The binder covers a surface of 3-dehydroquinate dehydratase made of a β-strand, the helices beside it and the chain's tail. It is an 85-residue minibinder whose first strand pairs with that target strand.

Target sequence: MEHILIDTIHQAMGNTHFIIINPAAFTHTSVALRDAVLSVGIPFIEVHLSNVYAREPFRHHSFFSDKAVGVICGLGADGYEFALIAAARCLQLDTN

Starting binder: SPTRRELVRAIADVPVVTIRLIIQLRSPAADRRREARARERRLPRRRPVRAAIVPGGVLVLTFRMAKGADGRFSQVPADGYERVV

Co-folded model of the target and the binder:
Amino acid sequence: MEHILIDTIHQAMGNTHFIIINPAAFTHTSVALRDAVLSVGIPFIEVHLSNVYAREPFRHHSFFSDKAVGVICGLGADGYEFALIAAARCLQLDTN
Amino acid sequence: SPTRRELVRAIADVPVVTIRLIIQLRSPAADRRREARARERRLPRRRPVRAAIVPGGVLVLTFRMAKGADGRFSQVPADGYERVV
């Protein structure tokens, strides 16, 4: 449920430096989840396994994409690996 | 949104960086443990140090990266890996 994901995000405050999030259908529907993610102030990457842009028009809008560090979609579970690498690079954890 | 410089500054004094992968599960409650296990099998090649199923259908995978003597982060080994139902 929406409130479970919101509580999970709130519990990341103070102990998490980067979030990678797959909010499933809440991507397209939840202002409350958007507000929760923004309120904790942790940089995040939005991930979807499917290519949401190849699906129904209502999936083309995200409540997160304008504030995310980036969006990865359409690459299946490999997208999580790519997001982890991208997060590390954004934090200069693995630079030259 | 924060710049790369702001992000790097925020962790300048942090010896271990924590990255959390948060996944909203989509299956009915009776099947969510099965869905979480399926998702866990498809983990990034870097292993999480913790995997937790939050009651109500959220999977949280925790990754930790420690800064080495050369100033580069490497993933902390999965010593103390914890799976929480």

All structures, and every judgment of stronger, weaker or unchanged binding, are computed rather than measured. Each variant is made from the working design, the best so far, and compared with it. Residues belong to the binder unless marked as the target's.

## Variant 1

Leucine 7 changes to isoleucine, isoleucine 22 to leucine and phenylalanine 73 to tyrosine. The originals touch target Pro43, Thr8 and Leu93, respectively. With these mutations, predicted binding weakens sharply, and they are dropped. No reliable bound structure emerges, so the cause is unclear.

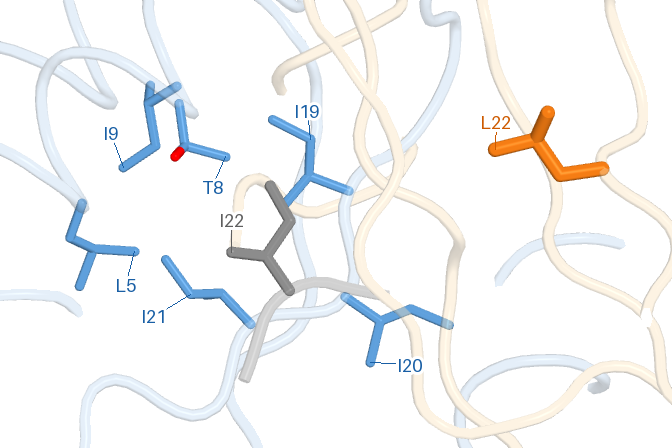
Isoleucine 22 (gray) to leucine (orange), overlaid on the earlier pose near target Thr8 and Ile20 (blue). The close-ups each come from a single predicted structure, whose polar contacts are dashed; some don't hold up in repeat predictions, and the text doesn't count them.

## Variant 2

Methionine 65, which meets target Ala88 and Leu93 from the third strand, changes to phenylalanine. When this mutation is applied, modelled binding strengthens. The ring lies against target Leu93 and Thr95, while Arg46 and Phe73 gain hydrogen bonds to the target's tail. A rigid ring may seat that tail better than flexible methionine. Phe65 is kept.

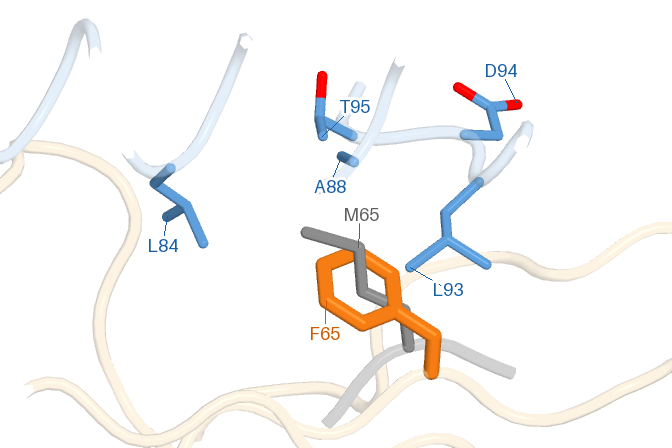
Methionine 65 to phenylalanine, with target Ala88, Leu93 and Thr95.

## Variant 3

Valine 16 changes to methionine, valine 17 to threonine and glutamine 75 to serine. Val16 grazes target His17, Val17 meets target His17 and Leu93, and Gln75 shares a backbone hydrogen bond with target Asp94. When introduced, these mutations are predicted to impair binding severely, and are discarded. The complex cannot be modelled confidently, though polarity at position 17 is one suspect.

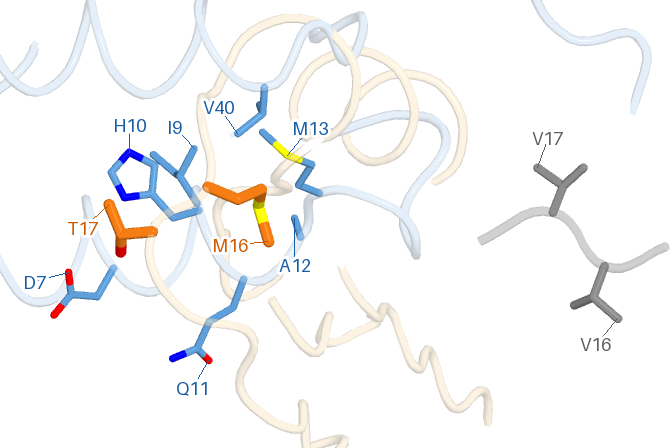
Valine 16 to methionine and valine 17 to threonine, overlaid on the earlier pose, with target Ile9 through Met13.

## Variant 4

Valine 60, in the third strand and just reaching target Thr8, changes to leucine. Following this mutation, the target is expected to be bound about as well as before. Leucine meets target Thr8 but Val58 loses it, probably an even trade. Val60 stays.

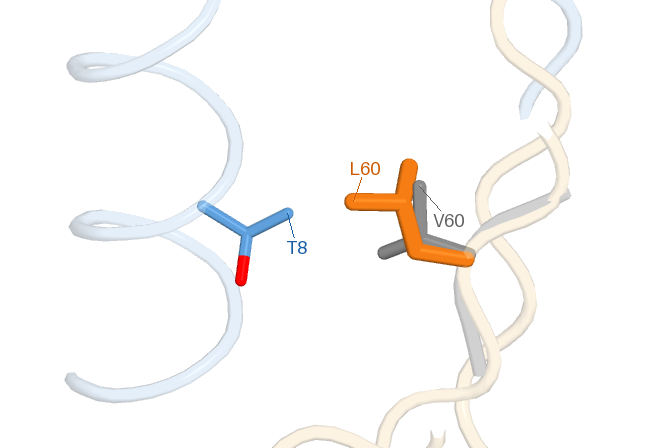
Valine 60 to leucine, beside target Thr8.

## Variant 5

Leucine 21 changes to phenylalanine, valine 54 to leucine and serine 74 to arginine, all in strands. Leu21 touches target Ile20 and Tyr80, Val54 meets target Ile4, and Ser74 brushes target Asp94. With these mutations, predicted binding improves, and all are kept. Phe21 adds target Leu84, Leu54 retains its partner, and Arg74 forms a salt bridge with target Asp94. The charge pairing plausibly helps, but is not tested alone.

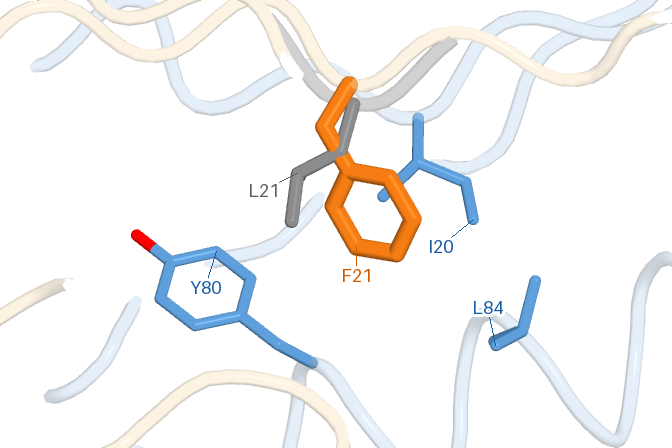
Leucine 21 to phenylalanine, among target Ile20, Tyr80 and Leu84.

## Variant 6

Phenylalanine 21, against target Ile20, Tyr80 and Leu84, changes to glycine. When this is applied, computed binding persists largely unchanged. Glycine only skims target Ile20, so the contacts do not explain this tolerance. Phe21 stays.

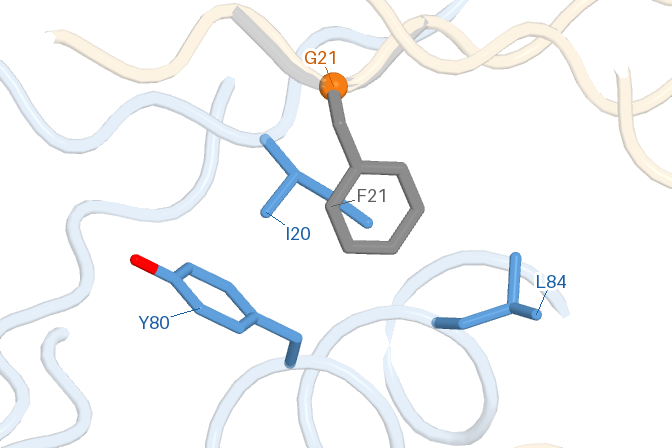
Phenylalanine 21 to glycine, among target Ile20, Tyr80 and Leu84.

## Variant 7

Valine 17 changes to alanine and phenylalanine 65 to isoleucine. Both originals touch target Leu93, with Val17 also on target His17 and Phe65 on target Thr95. Introduced together, the mutations impair predicted binding and are dropped. Ala17 loses target Leu93, and Ile65 trades target Thr95 for Ala88. The smaller side chains probably enclose the tail less well.

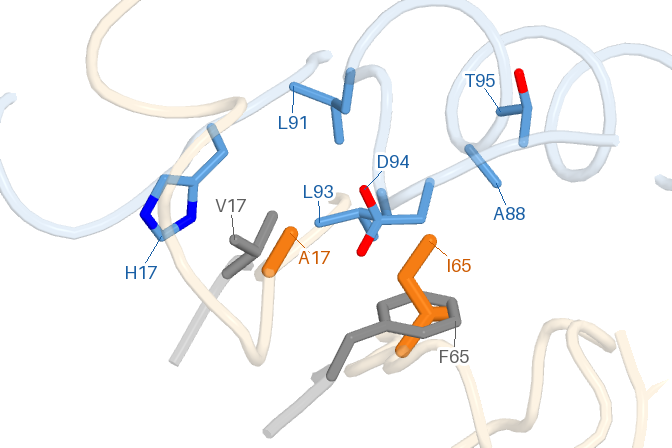
Valine 17 to alanine and phenylalanine 65 to isoleucine, around target His17 and Leu93.

## Variant 8

In the first strand, threonine 18 changes to glutamate, isoleucine 19 to alanine and isoleucine 22 to tyrosine. Their target partners are, respectively, Thr16; Phe18, Ile20 and Leu84; and Thr8, Ile9 and Ile19. Following these mutations, predicted binding roughly matches the working design, which stands. Glu18 and Tyr22 add hydrogen bonds to target Thr16 and Thr8, perhaps offsetting the packing lost at Ala19. The backbone pairing survives.

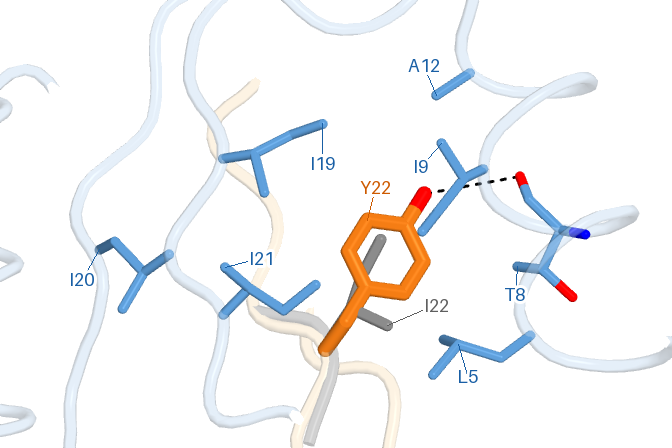
Isoleucine 22 to tyrosine, near target Leu5, Thr8 and Ile21.

## Variant 9

Arginine 42, which meets target Ala77 from the second helix, changes to tyrosine. With this mutation, modelled binding holds steady. Tyrosine rests on target Tyr80 while Pro44 loses its contacts there, possibly cancelling any gain. Arg42 stays.

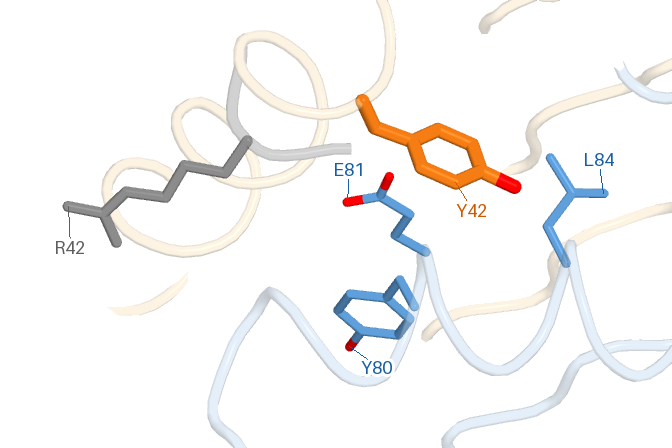
Arginine 42 to tyrosine, with the old binder overlaid on the new pose, near target Tyr80.

## Variant 10

Valine 58, in the third strand against target Ile4 and Leu5, changes to tyrosine. When this is applied, binding is expected to remain similar. Tyrosine hydrogen-bonds to the backbone of target Met1 but leaves target Ile4, apparently a balanced exchange. Val58 stays.

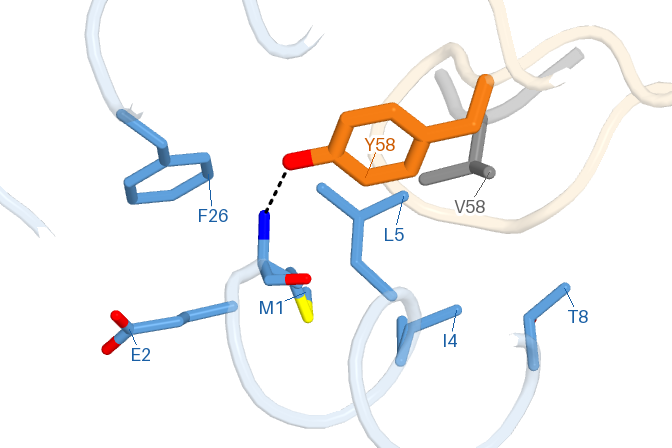
Valine 58 to tyrosine, near target Met1, Ile4 and Leu5.

## Variant 11

Phenylalanine 21 returns to leucine, and arginine 46, in a loop, changes to phenylalanine. Phe21 touches target Ile20, Tyr80 and Leu84, and Arg46 meets target Thr95 and Asn96. When introduced, the pair improves predicted binding and is kept. Leu21 gives up target Leu84, while Phe46 covers target Glu81, Leu84, Ile85 and Thr95. Since position 21 tolerates even glycine, burying this largely nonpolar patch is the likelier cause, though neither mutation is isolated.

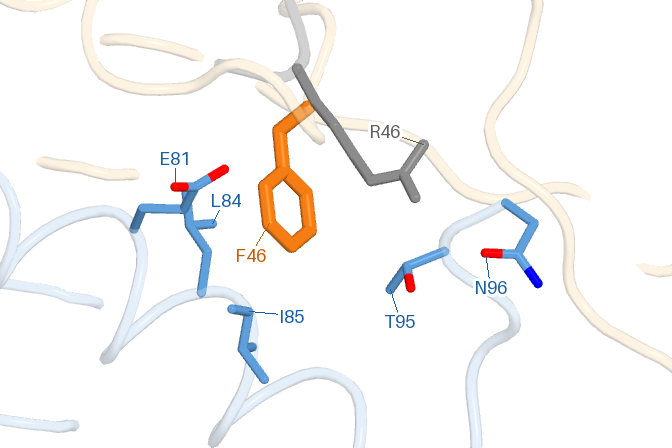
Arginine 46 to phenylalanine, with target Glu81, Leu84 and Ile85.

## Variant 12

Arginine 4 changes to proline and alanine 12 to glutamate. Arg4 touches target Cys90, while Ala12, in a loop, has no lasting partner. Following these mutations, computed affinity is about the same, and neither is kept. Pro4 hardly reaches target Cys90 and Glu12 stays free, suggesting both positions are peripheral.

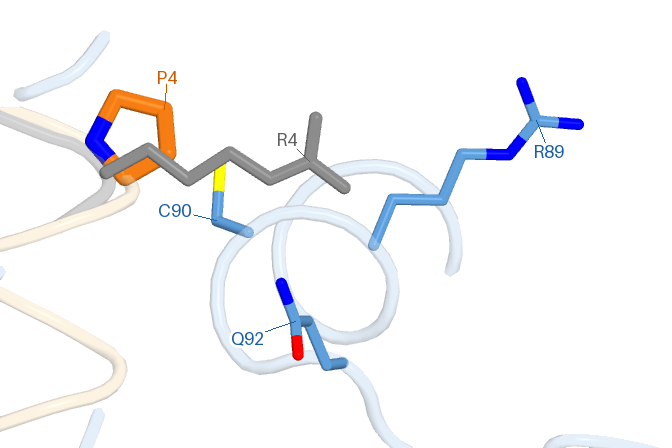
Arginine 4 to proline, near target Arg89 and Cys90.

## Variant 13

Serine 1, hydrogen-bonded to the backbone of target Ala68, changes to leucine. With this mutation, predicted binding holds steady. Leucine leans on target Lys67 instead, and at a chain end probably neither contact matters much. Ser1 stays.

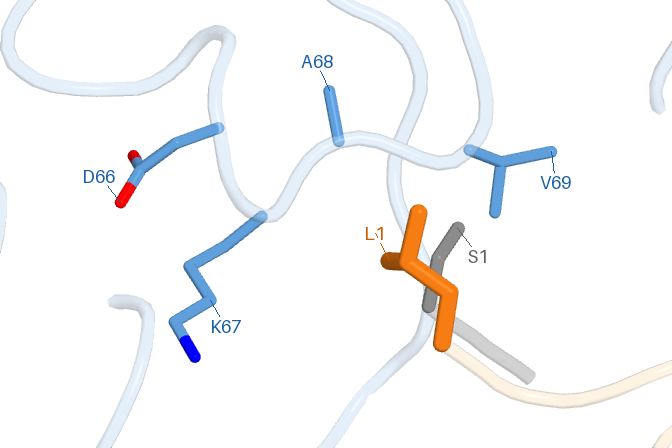
Serine 1 to leucine, near target Lys67 and Ala68.

## Variant 14

Arginine 4, against target Cys90, changes to proline alone. When this is applied, modelled binding is essentially unchanged, although that contact fades. Proline is often tolerated in a helix's first turn, which may apply here. Arg4 stays.

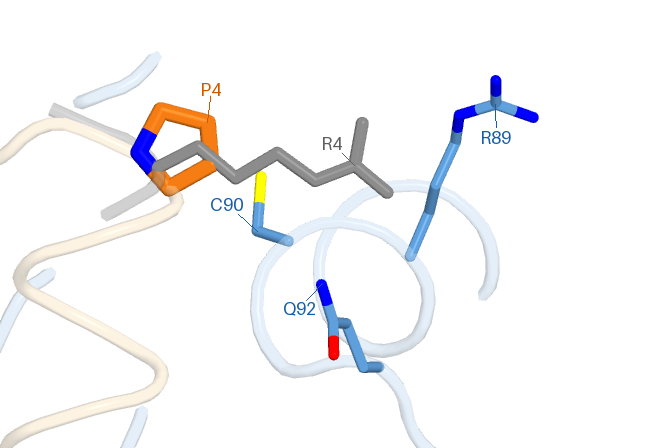
Arginine 4 to proline, with target Cys90 and Gln92.

## Variant 15

Arginine 42 changes to lysine and phenylalanine 46 to aspartate. Arg42 touches target Ala77 and pairs with target Asp78, while Phe46 covers the patch around target Leu84. When introduced, these mutations impair predicted binding and are discarded. Lys42 loses the salt bridge, and Asp46 makes no stable contact. A carboxylate likely suits neither the nonpolar patch nor nearby target Glu81, though both mutations may contribute.

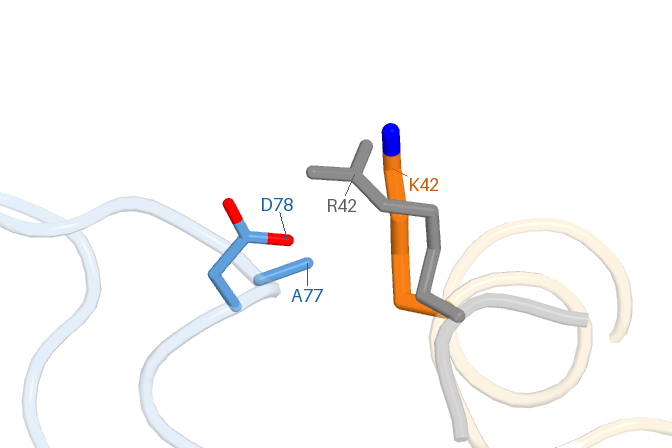
Arginine 42 to lysine, beside target Ala77 and Asp78.

## Variant 16

Arginine 4 and glutamine 24 each change to proline, and glutamine 75 to phenylalanine. Arg4 meets target Cys90, Gln24 hydrogen-bonds to target Met1 and Asn22, and Gln75 skims the target's tail. Following these mutations, the target is predicted to be bound about equally well, and none is kept. Pro24 loses both hydrogen bonds but still touches those partners, and a backbone bond from Phe75 to target Asp94 may compensate.

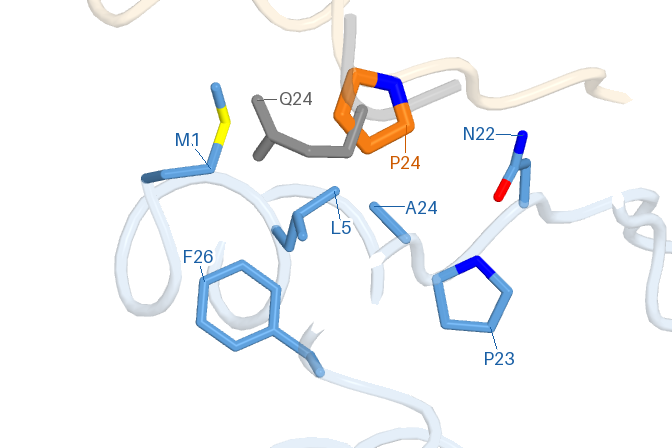
Glutamine 24 to proline, near target Met1, Asn22 and Ala24.

## Variant 17

Arginine 20, hydrogen-bonded from the first strand to target Asn15 and Thr16, changes to isoleucine. With this mutation, computed binding holds steady. Isoleucine keeps the backbone pairing and lies against target Thr16 and Ile19, perhaps replacing the polar bonds with packing. Arg20 stays.

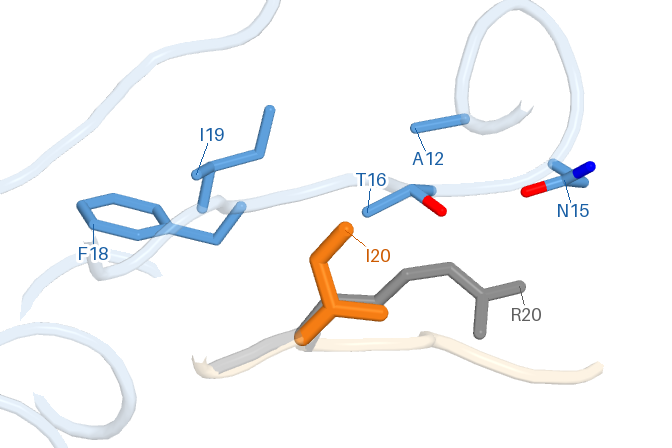
Arginine 20 to isoleucine, near target Asn15, Thr16 and Ile19.

## Variant 18

Serine 1 changes to leucine and arginine 20 to lysine. Ser1 hydrogen-bonds to target Ala68, and Arg20 to target Asn15 and Thr16. When both are applied, predicted binding remains similar, and neither is kept. Leu1 meets target Lys67 and Lys20 touches target Thr16 without those bonds, which therefore seem dispensable.

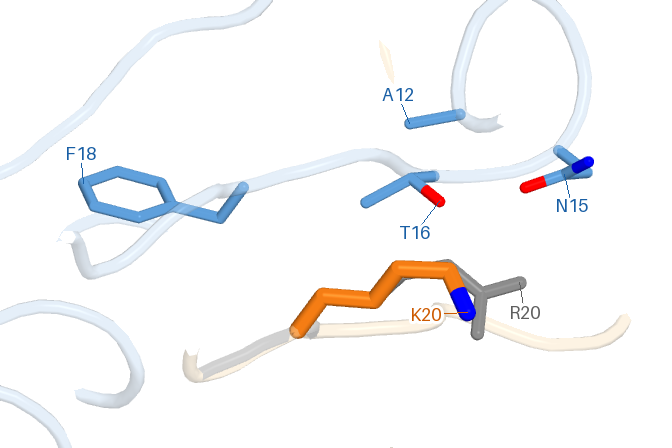
Arginine 20 to lysine, near target Asn15 and Thr16.

## The resulting design

The best design is variant 11, predicted to bind far better than the start. It carries arginine 46 to phenylalanine, valine 54 to leucine, methionine 65 to phenylalanine and serine 74 to arginine.

Final binder: SPTRRELVRAIADVPVVTIRLIIQLRSPAADRRREARARERRLPRFRPVRAAILPGGVLVLTFRFAKGADGRFRQVPADGYERVV

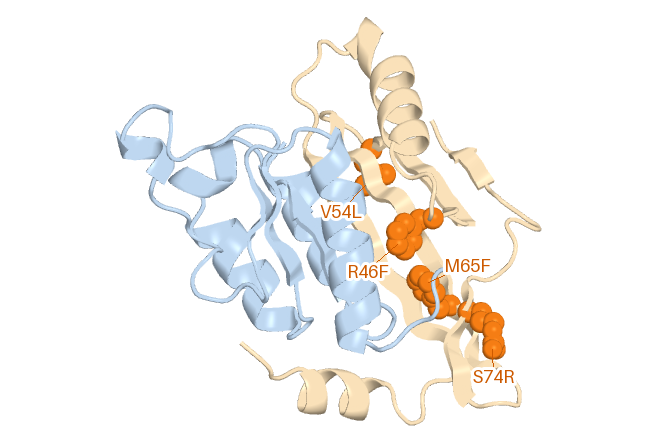
The final complex, with the target pale blue, the binder pale orange and mutated side chains as orange spheres.

The predictions favor a binder that pairs its backbone, from positions 18 to 24, with the target's strand and adds nonpolar packing alongside. The clearest preference is phenylalanine at 65, against target Leu93. Combined mutations also point to valine at 17 on that same leucine, and an aromatic ring at 46 over target Leu84 and Ile85. Arginines at 74 and 42 complement target Asp94 and Asp78, and Leu54 covers target Ile4, though their separate value is uncertain.

Positions 1, 4, 20, 21, 58 and 60 appear forgiving. The predictions argue against negative charge at 46, a smaller or polar residue at 17, and giving up the ring at 65. They also disfavor the joint change at 7, 22 and 73, however conservative each part looks.